# Designing a minibinder against a PilZ domain-containing protein

This site on a gammaproteobacterial PilZ domain-containing protein posed a mixed chemical problem. A strand edge offered backbone hydrogen bonds among charged side chains, while the neighbouring helix combined hydrophobic and polar groups.

Target sequence: MNLDLNRPYRKNLTSHGLIYMGGEEQEIIIKDISLTGVLAELKCDQASPKDAKDIFNMLSASTTIDLYLPEMRLAGEAEVVRVDMLNNHILLALEFRNITYDVDNQLYKRKVYRKNMTVPGRILLNGEYHEFHTVNASVDGLMINLAESIAVDAGEITVFEIERLALEGEIKVIWAERTADGGILLGLQYVHMEKTVIKGVPRFAR

Starting 74-residue binder: MKVRFDVRRVEVDGRETESLTVTIQGDEAEMDELRSLLAHQAGSPVWRLLSELIRRRRTPGGIITAVARRLRRR

Co-folded model of the target and the binder:
Amino acid sequence: MNLDLNRPYRKNLTSHGLIYMGGEEQEIIIKDISLTGVLAELKCDQASPKDAKDIFNMLSASTTIDLYLPEMRLAGEAEVVRVDMLNNHILLALEFRNITYDVDNQLYKRKVYRKNMTVPGRILLNGEYHEFHTVNASVDGLMINLAESIAVDAGEITVFEIERLALEGEIKVIWAERTADGGILLGLQYVHMEKTVIKGVPRFAR
Amino acid sequence: MKVRFDVRRVEVDGRETESLTVTIQGDEAEMDELRSLLAHQAGSPVWRLLSELIRRRRTPGGIITAVARRLRRR
């Protein structure tokens, strides 16, 4: 399988995409794309147009965004380098950081976007709370890392909390894997959650 | 009126510094309107600083530049 990065996706082609910026998924139009980044125009929501204060607040919170370009089968993280606002047009200059090319249809096969993120949390295992850090998160589940090796059975259902995402509930251990440094990685699937939208984690389900 | 945000990231001694530069360009009427709008944005610490910088640089039209800096967590 080869990457389609050498197709003529240049300034004369119009492609649509999604970004996750400022806690919101927003539509974009790709104006230019290269191996290192994209120039995209933000589609304004007519009910909630963005002004300079909105852009400033979004960038002050985070200059890293998630993006999904379905026609190019690209998804992942990018950094905002520049935003130009002129005559109600908002142009984003984005530099790729961690892009997954879906040449193996992994994104479609999983049906959800998985965001790489490192956020602390705690999980109840063997009657005690253990601290973890996320490795990635989606609307369907988590991958977490614990620094200590703990005996955990696949199929176990327990409780967890990630305060920064306002996320708590029940999850099921799908798999567990020892790490080279003596800890464990756990693949988890949400069983019961109050919310269907997880802060900081885009759905990108189109 | 044109507004540009530039984000620059520099790592020095294992610490990543991020700066956000805001450049605003417009004619005299647009700049007067902007100054009025920013005078009413006292709630945000960053907007308050930006408003103060703009107030001190009173010019008929032109370019206003403000910079906000922060250390990124590491």
């Amino acid at each position: 399988m080869n990457l389609d990065l050498n197709r003529p996706y240049r300034k004369n082609l119009t492609s649509h995409g999604l970004i996750y910026m400022g806690g919101e998924e927003q539509e974009i139009i790709i104006k230019d794309i290269s191996l290192t980044g994209v120039l995209a125009e933000l589609k304004c929501d007519q009910a909630s147009p963005k002004d300079a204060k909105d852009i400033f607040n979004m960038l002050s919170a985070s200059t890293t965004i998630d993006l999904y370009l379905p026609e190019m089968r690209l998804a992942g993280e990018a950094e905002v380098v520049r935003v130009d606002m002129l005559n109600n047009h908002i142009l984003l200059a984005l530099e790729f950081r961690n892009i997954t090319y879906d040449v193996d249809n992994q994104l479609y096969k999983r049906k959800v976007y998985r965001k790489n993120m490192t956020v602390p949390g705690r999980i109840l295992l063997n009657g005690e709370y253990h601290e973890f850090h996320t490795v990635n998160a989606s609307v369907d589940g988590l991958m977490i890392n614990l620094a200590e090796s703990i005996a955990v059975d696949a199929g176990e259902i327990t409780v967890f909390e990630i305060e920064r995402l306002a996320l708590e509930g029940e999850i099921k251990v799908i798999w567990a894997e020892r790490t080279a440094d003596g800890g464990i990685l756990l693949g988890l699937q949400y069983v019961h959650m109050e919310k269907t939208v997880i802060k900081g984690v885009p759905r990108f389900a189109r | 009126m044109k507004v540009r945000f530039d984000v620059r990231r520099v790592e020095v001694d294992g610490r990543e510094t991020e700066s956000l530069t805001v450049t605003i360009q417009g004619d005299e009427a647009e700049m007067d309107e902007l100054r009025s709008l920013l005078a009413h944005q006292a709630g945000s610490p960053v907007w308050r600083l930006l408003s103060e910088l703009i107030r001190r640089r009173r010019t008929p039209g032109g370019i206003i530049t403000a910079v906000a800096r922060r250390l990124r967590r590491r």

All structures and binding effects described here were computed, and none was measured. Each candidate was made from the best design so far, called the reference, and compared with it. Changes always refer to the binder and were carried forward only where stated.

## The strand pairing

The first candidate combined V3M and V7R in the binder's first strand. V3 lay against target A52 and M85, V7 against target T63, V80 and V81, and both hydrogen-bonded to the target backbone. Predicted affinity fell sharply, and no reliable complex emerged. Valine favors strands, so losing both may have undermined the pairing.

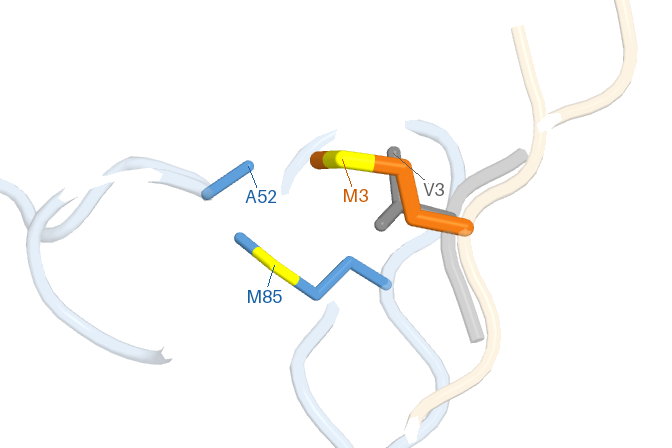
V3M near target A52 and M85, with the old side chain gray, the new one orange and target residues blue. The close-ups each come from a single predicted structure, whose polar contacts are dashed; the text follows the consensus of the predictions, so the two can differ.

F5Y and D6S came next. F5 sat among target A52, I55, F56, L59 and V83, while D6 formed a salt bridge with target R82. This was expected to be a much weaker binder, and its position was uncertain. Burying a hydroxyl among hydrophobic groups, losing the charge pair, or both could be responsible.

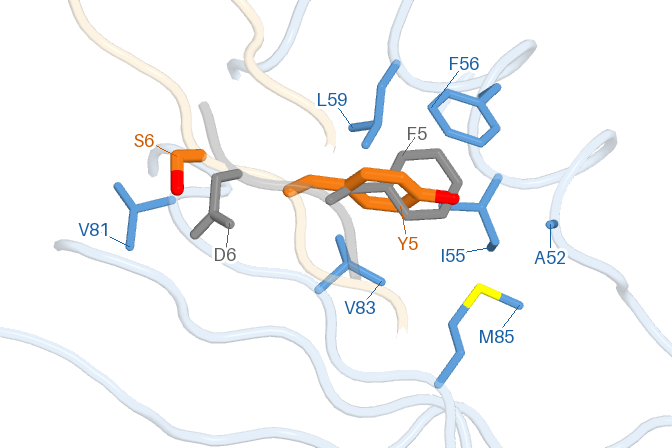
F5Y and D6S, with target residues including I55, F56, L59 and V83.

V7R was then paired with R9K. Along the strand from V7's contacts, R9 formed a salt bridge with target E79 and hydrogen bonds to target T63 and the V80 backbone. The pair was predicted to weaken binding greatly, leaving no dependable pose. Arginine may have crowded position 7, and lysine cannot reproduce all of R9's hydrogen bonding.

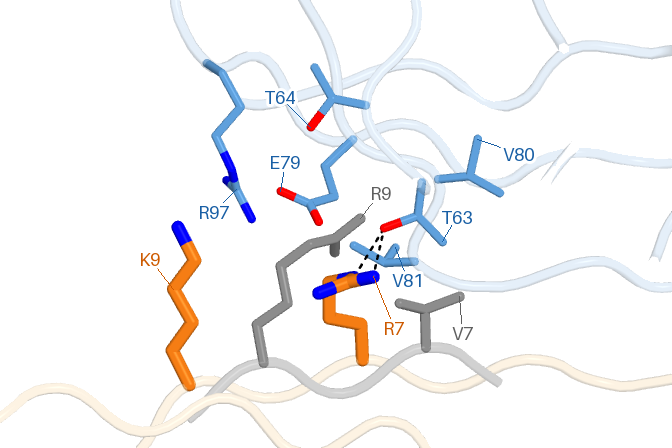
V7R and R9K, with target residues including T63, E79, V80 and V81.

R4Y and V22Y replaced an arginine that lay against target R82 and paired with target D84, and a second-strand valine touching target F56. Expected affinity dropped steeply. The binder could not be placed with confidence, perhaps because of the lost salt bridge or added bulk at position 22.

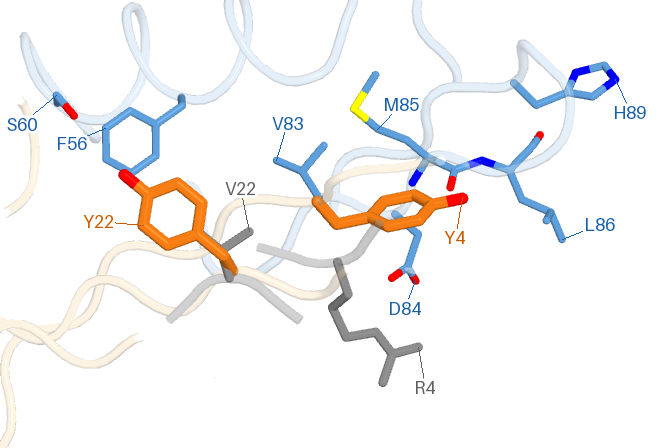
R4Y and V22Y, with target residues including F56, S60 and D84.

## The loop and the strand's side chains

V46H and L53D changed a loop valine touching target F56 and a third-strand leucine with no lasting target contact. They were predicted to strengthen binding, and both entered the reference. H46 only grazed target S60, and D53 made no stable contact. Elsewhere, binder L37 met target K53, Q41 met target F56, and W47 hydrogen-bonded to target S60, although some other packing was lost. The benefit may have come from this rearrangement.

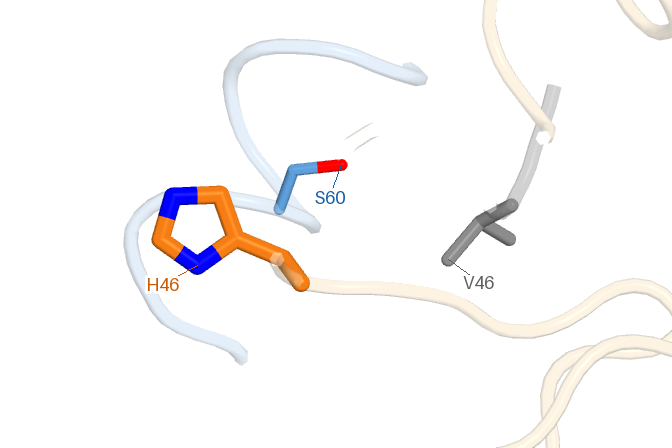
V46H beside target S60.

In this reference, V7 touched target T63 and paired with the target V81 backbone, while helix residue L38 had no regular target partner. V7L with L38S was expected to reduce affinity greatly. L7 kept the pairing and packed against target T63, E79 and V81, but binder R9 lost hydrogen bonds. Leucine may have displaced R9, or serine may have destabilized the helix.

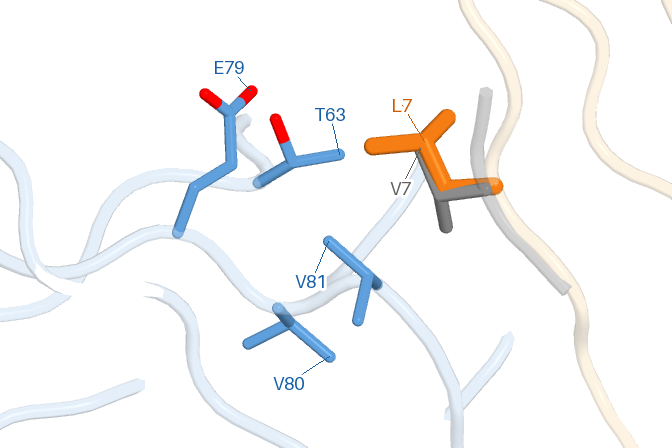
V7L with target T63, E79, V80 and V81.

K2V and R9Y altered a lysine resting on target L86 and the arginine engaging target T63, E79 and V80. Predicted binding was far weaker, with no convincing complex. Tyrosine's inability to form the salt bridge was one plausible cause.

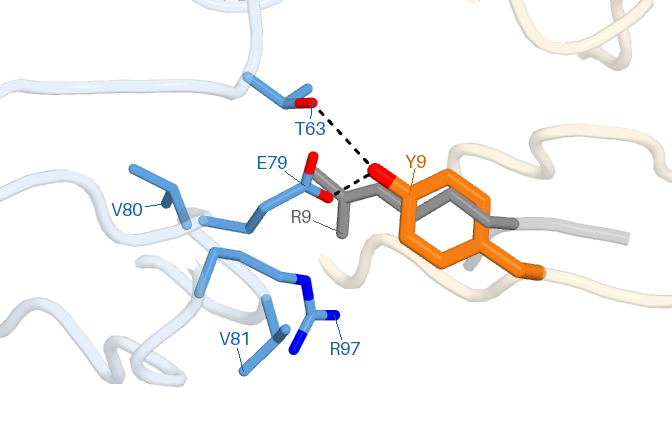
R9Y with target T63, E79, V80, V81 and R97.

Another candidate carried R4P and W47Q. R4 paired with target D84, and W47 contacted target F56 and S60. Computed affinity plunged, and the binding mode was unresolved. Proline probably distorted the strand, while glutamine would offer less packing surface than tryptophan.

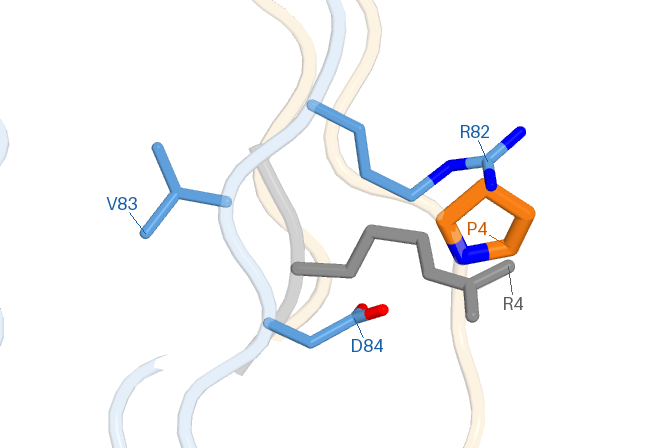
R4P beside target R82, V83 and D84.

M1V and F5R changed a terminal residue that skimmed target M85, L86 and N87, and the phenylalanine in the hydrophobic patch. The result was expected to be a far weaker binder. No trustworthy pose was found, and burying a charge at position 5 seemed the likelier problem.

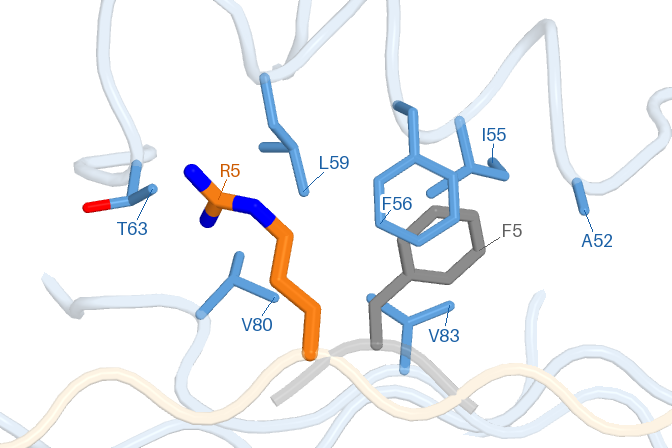
F5R with target residues including I55, F56, L59 and V83.

## The binder helix and the neighbouring strand

R35E and A42P changed helix residues without persistent target contacts. Predicted affinity fell. Neither new residue engaged the target, but binder Q41 lost its contact with target F56, and W47 its hydrogen bond to target S60. Proline may have bent the helix, though the charge reversal could also have mattered.

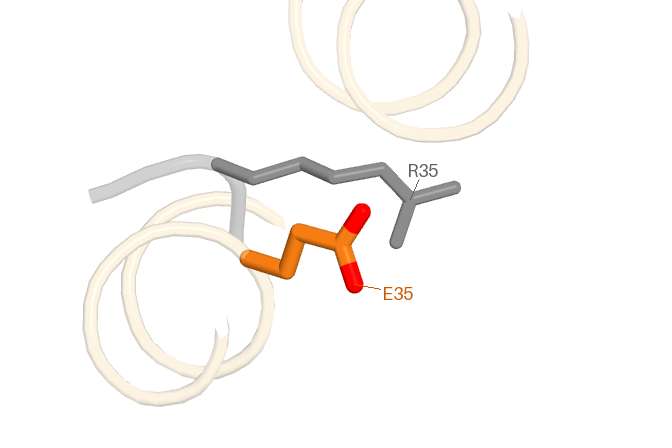
R35E, with no target residue close enough to draw.

E33W and L37F replaced a glutamate with no consistent target contact and a leucine touching target K53. Together they were expected to enhance affinity greatly, and both were carried into the reference. W33 rested on target A52, and F37 spanned target A52, K53 and F56. Binder S36 and H40 also gained contacts with target K53, although V3 and R9 lost some of theirs. The aromatic rings probably covered the target helix more fully, but neither was tested alone.

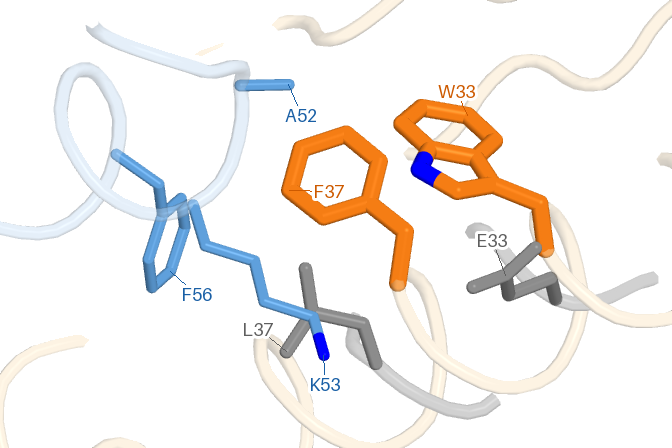
L37F and E33W with target A52, K53 and F56.

Next were H40Y and A68T. H40 lay against target K53 and hydrogen-bonded to target N57, whereas A68 lacked a target partner. Predicted affinity was essentially unchanged, so the reference stayed. Y40 kept both interactions and reached target F56, but binder R72 lost its hydrogen bonds to the target backbone. Gains and losses may have cancelled.

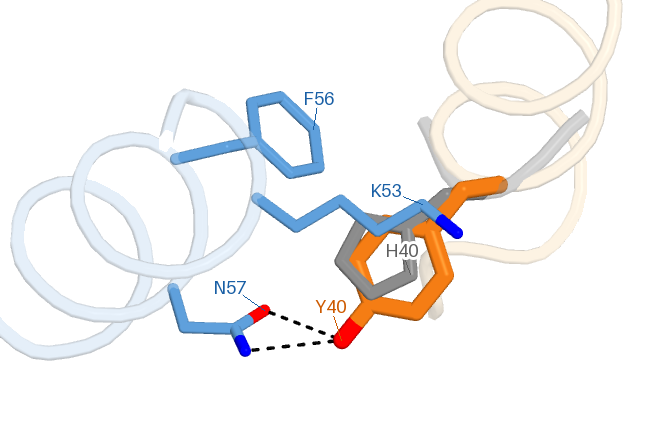
H40Y with target K53, F56 and N57.

The same H40Y change was also combined with D27S, at a second-strand position with no sustained target contact. This pair was predicted to weaken binding. Y40 made the same contacts as before, while binder S36 lost its hydrogen bond to target K53. The comparison suggested an indirect cost from D27S, unless A68T had been compensating for the tyrosine.

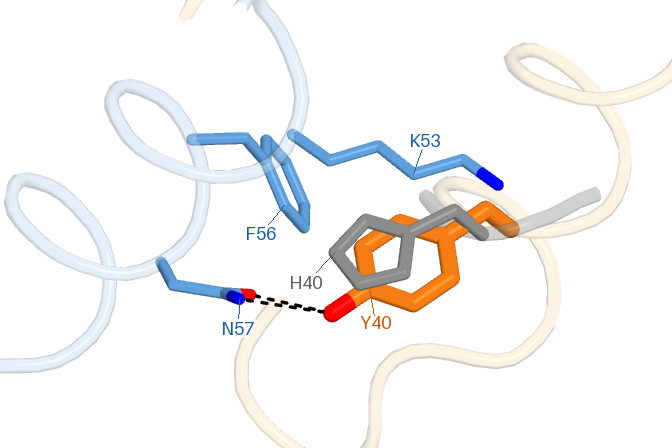
H40Y beside target K53, F56 and N57.

V3E and F5I changed two strand-pairing residues, with V3 touching target A52 and F5 filling the hydrophobic patch. Expected affinity fell drastically, and no clear pose remained. Glutamate may have been poorly solvated here, and isoleucine may have failed to fill the ring's space.

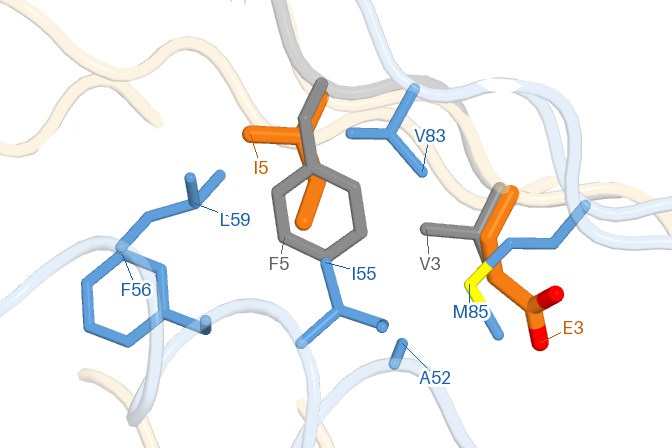
F5I and V3E with target A52, I55, F56, L59, V83 and M85.

Q41M and I54V replaced a glutamine resting on target F56 and an isoleucine that made no regular target contact. Predicted binding held about level, and neither change was kept. M41 also lay against target F56, suggesting that either long side chain could supply this contact.

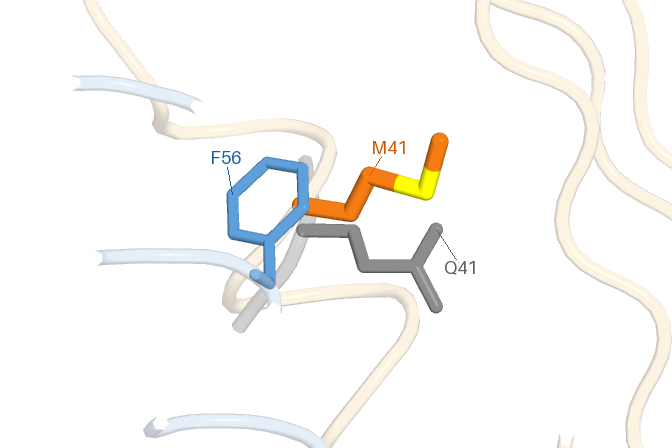
Q41M beside target F56.

D6A and S36P changed an aspartate that now only brushed target V81 and R82, and the serine hydrogen-bonded to target K53. They were expected to reduce affinity. A6 remained peripheral, P36 lost the hydrogen bond, and binder W33 no longer rested on target A52. That pattern suggested a disturbed helix.

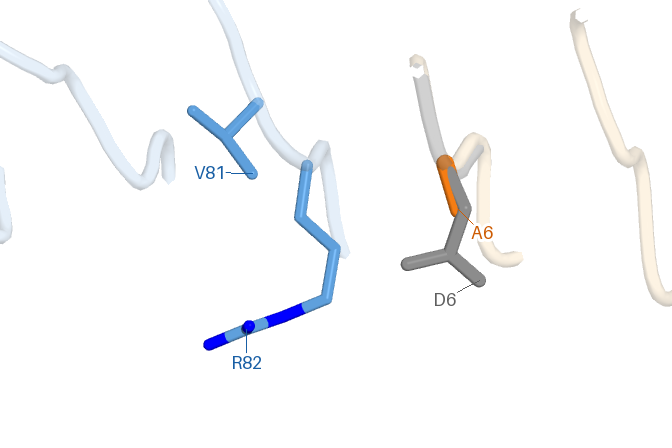
D6A near target V81 and R82.

K2R and Q41P altered residues touching target L86 and F56, respectively. Predicted affinity dropped heavily, with no reliable placement of the binder. Since arginine preserves the charge, a proline in the helix was the more plausible cause.

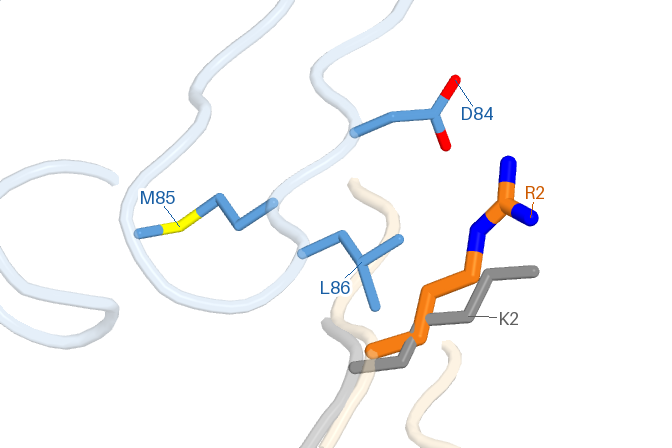
K2R near target D84, M85 and L86.

## The interface as a whole

The best design carried E33W, L37F, V46H and L53D, and was expected to be a far stronger binder than the start, with a confidently predicted interface.

Final sequence: MKVRFDVRRVEVDGRETESLTVTIQGDEAEMDWLRSFLAHQAGSPHWRLLSEDIRRRRTPGGIITAVARRLRRR

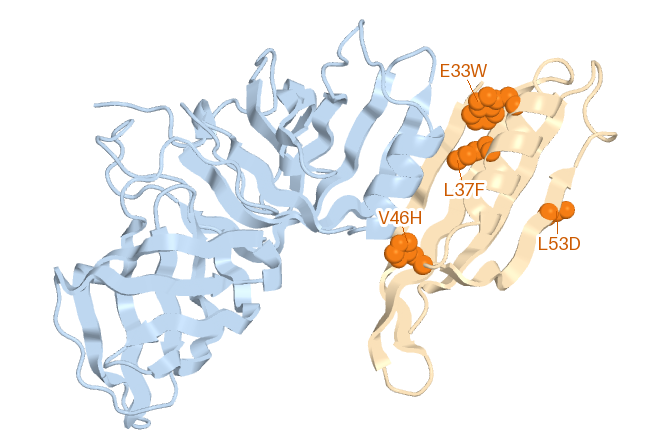
The final complex, with the target pale blue, the binder pale orange and side chains that differ from the start as orange spheres.

The predictions favored a binder strand pairing with target V81, V83 and M85, with compact valines at positions 3 and 7 and phenylalanine at 5. Binder R4 and R9 supplied positive partners for target D84 and E79. Over target A52, K53 and F56, they favored aromatic residues at binder positions 33 and 37, supported by hydrogen bonds from S36, H40 and W47. Position 41 appeared to accept glutamine or methionine.

Because changes came in pairs, individual preferences remained inferences. Still, the predictions argued against replacing F5, enlarging V3 or V7, removing either strand arginine at 4 or 9, or putting proline into the pairing strand or the binder helix.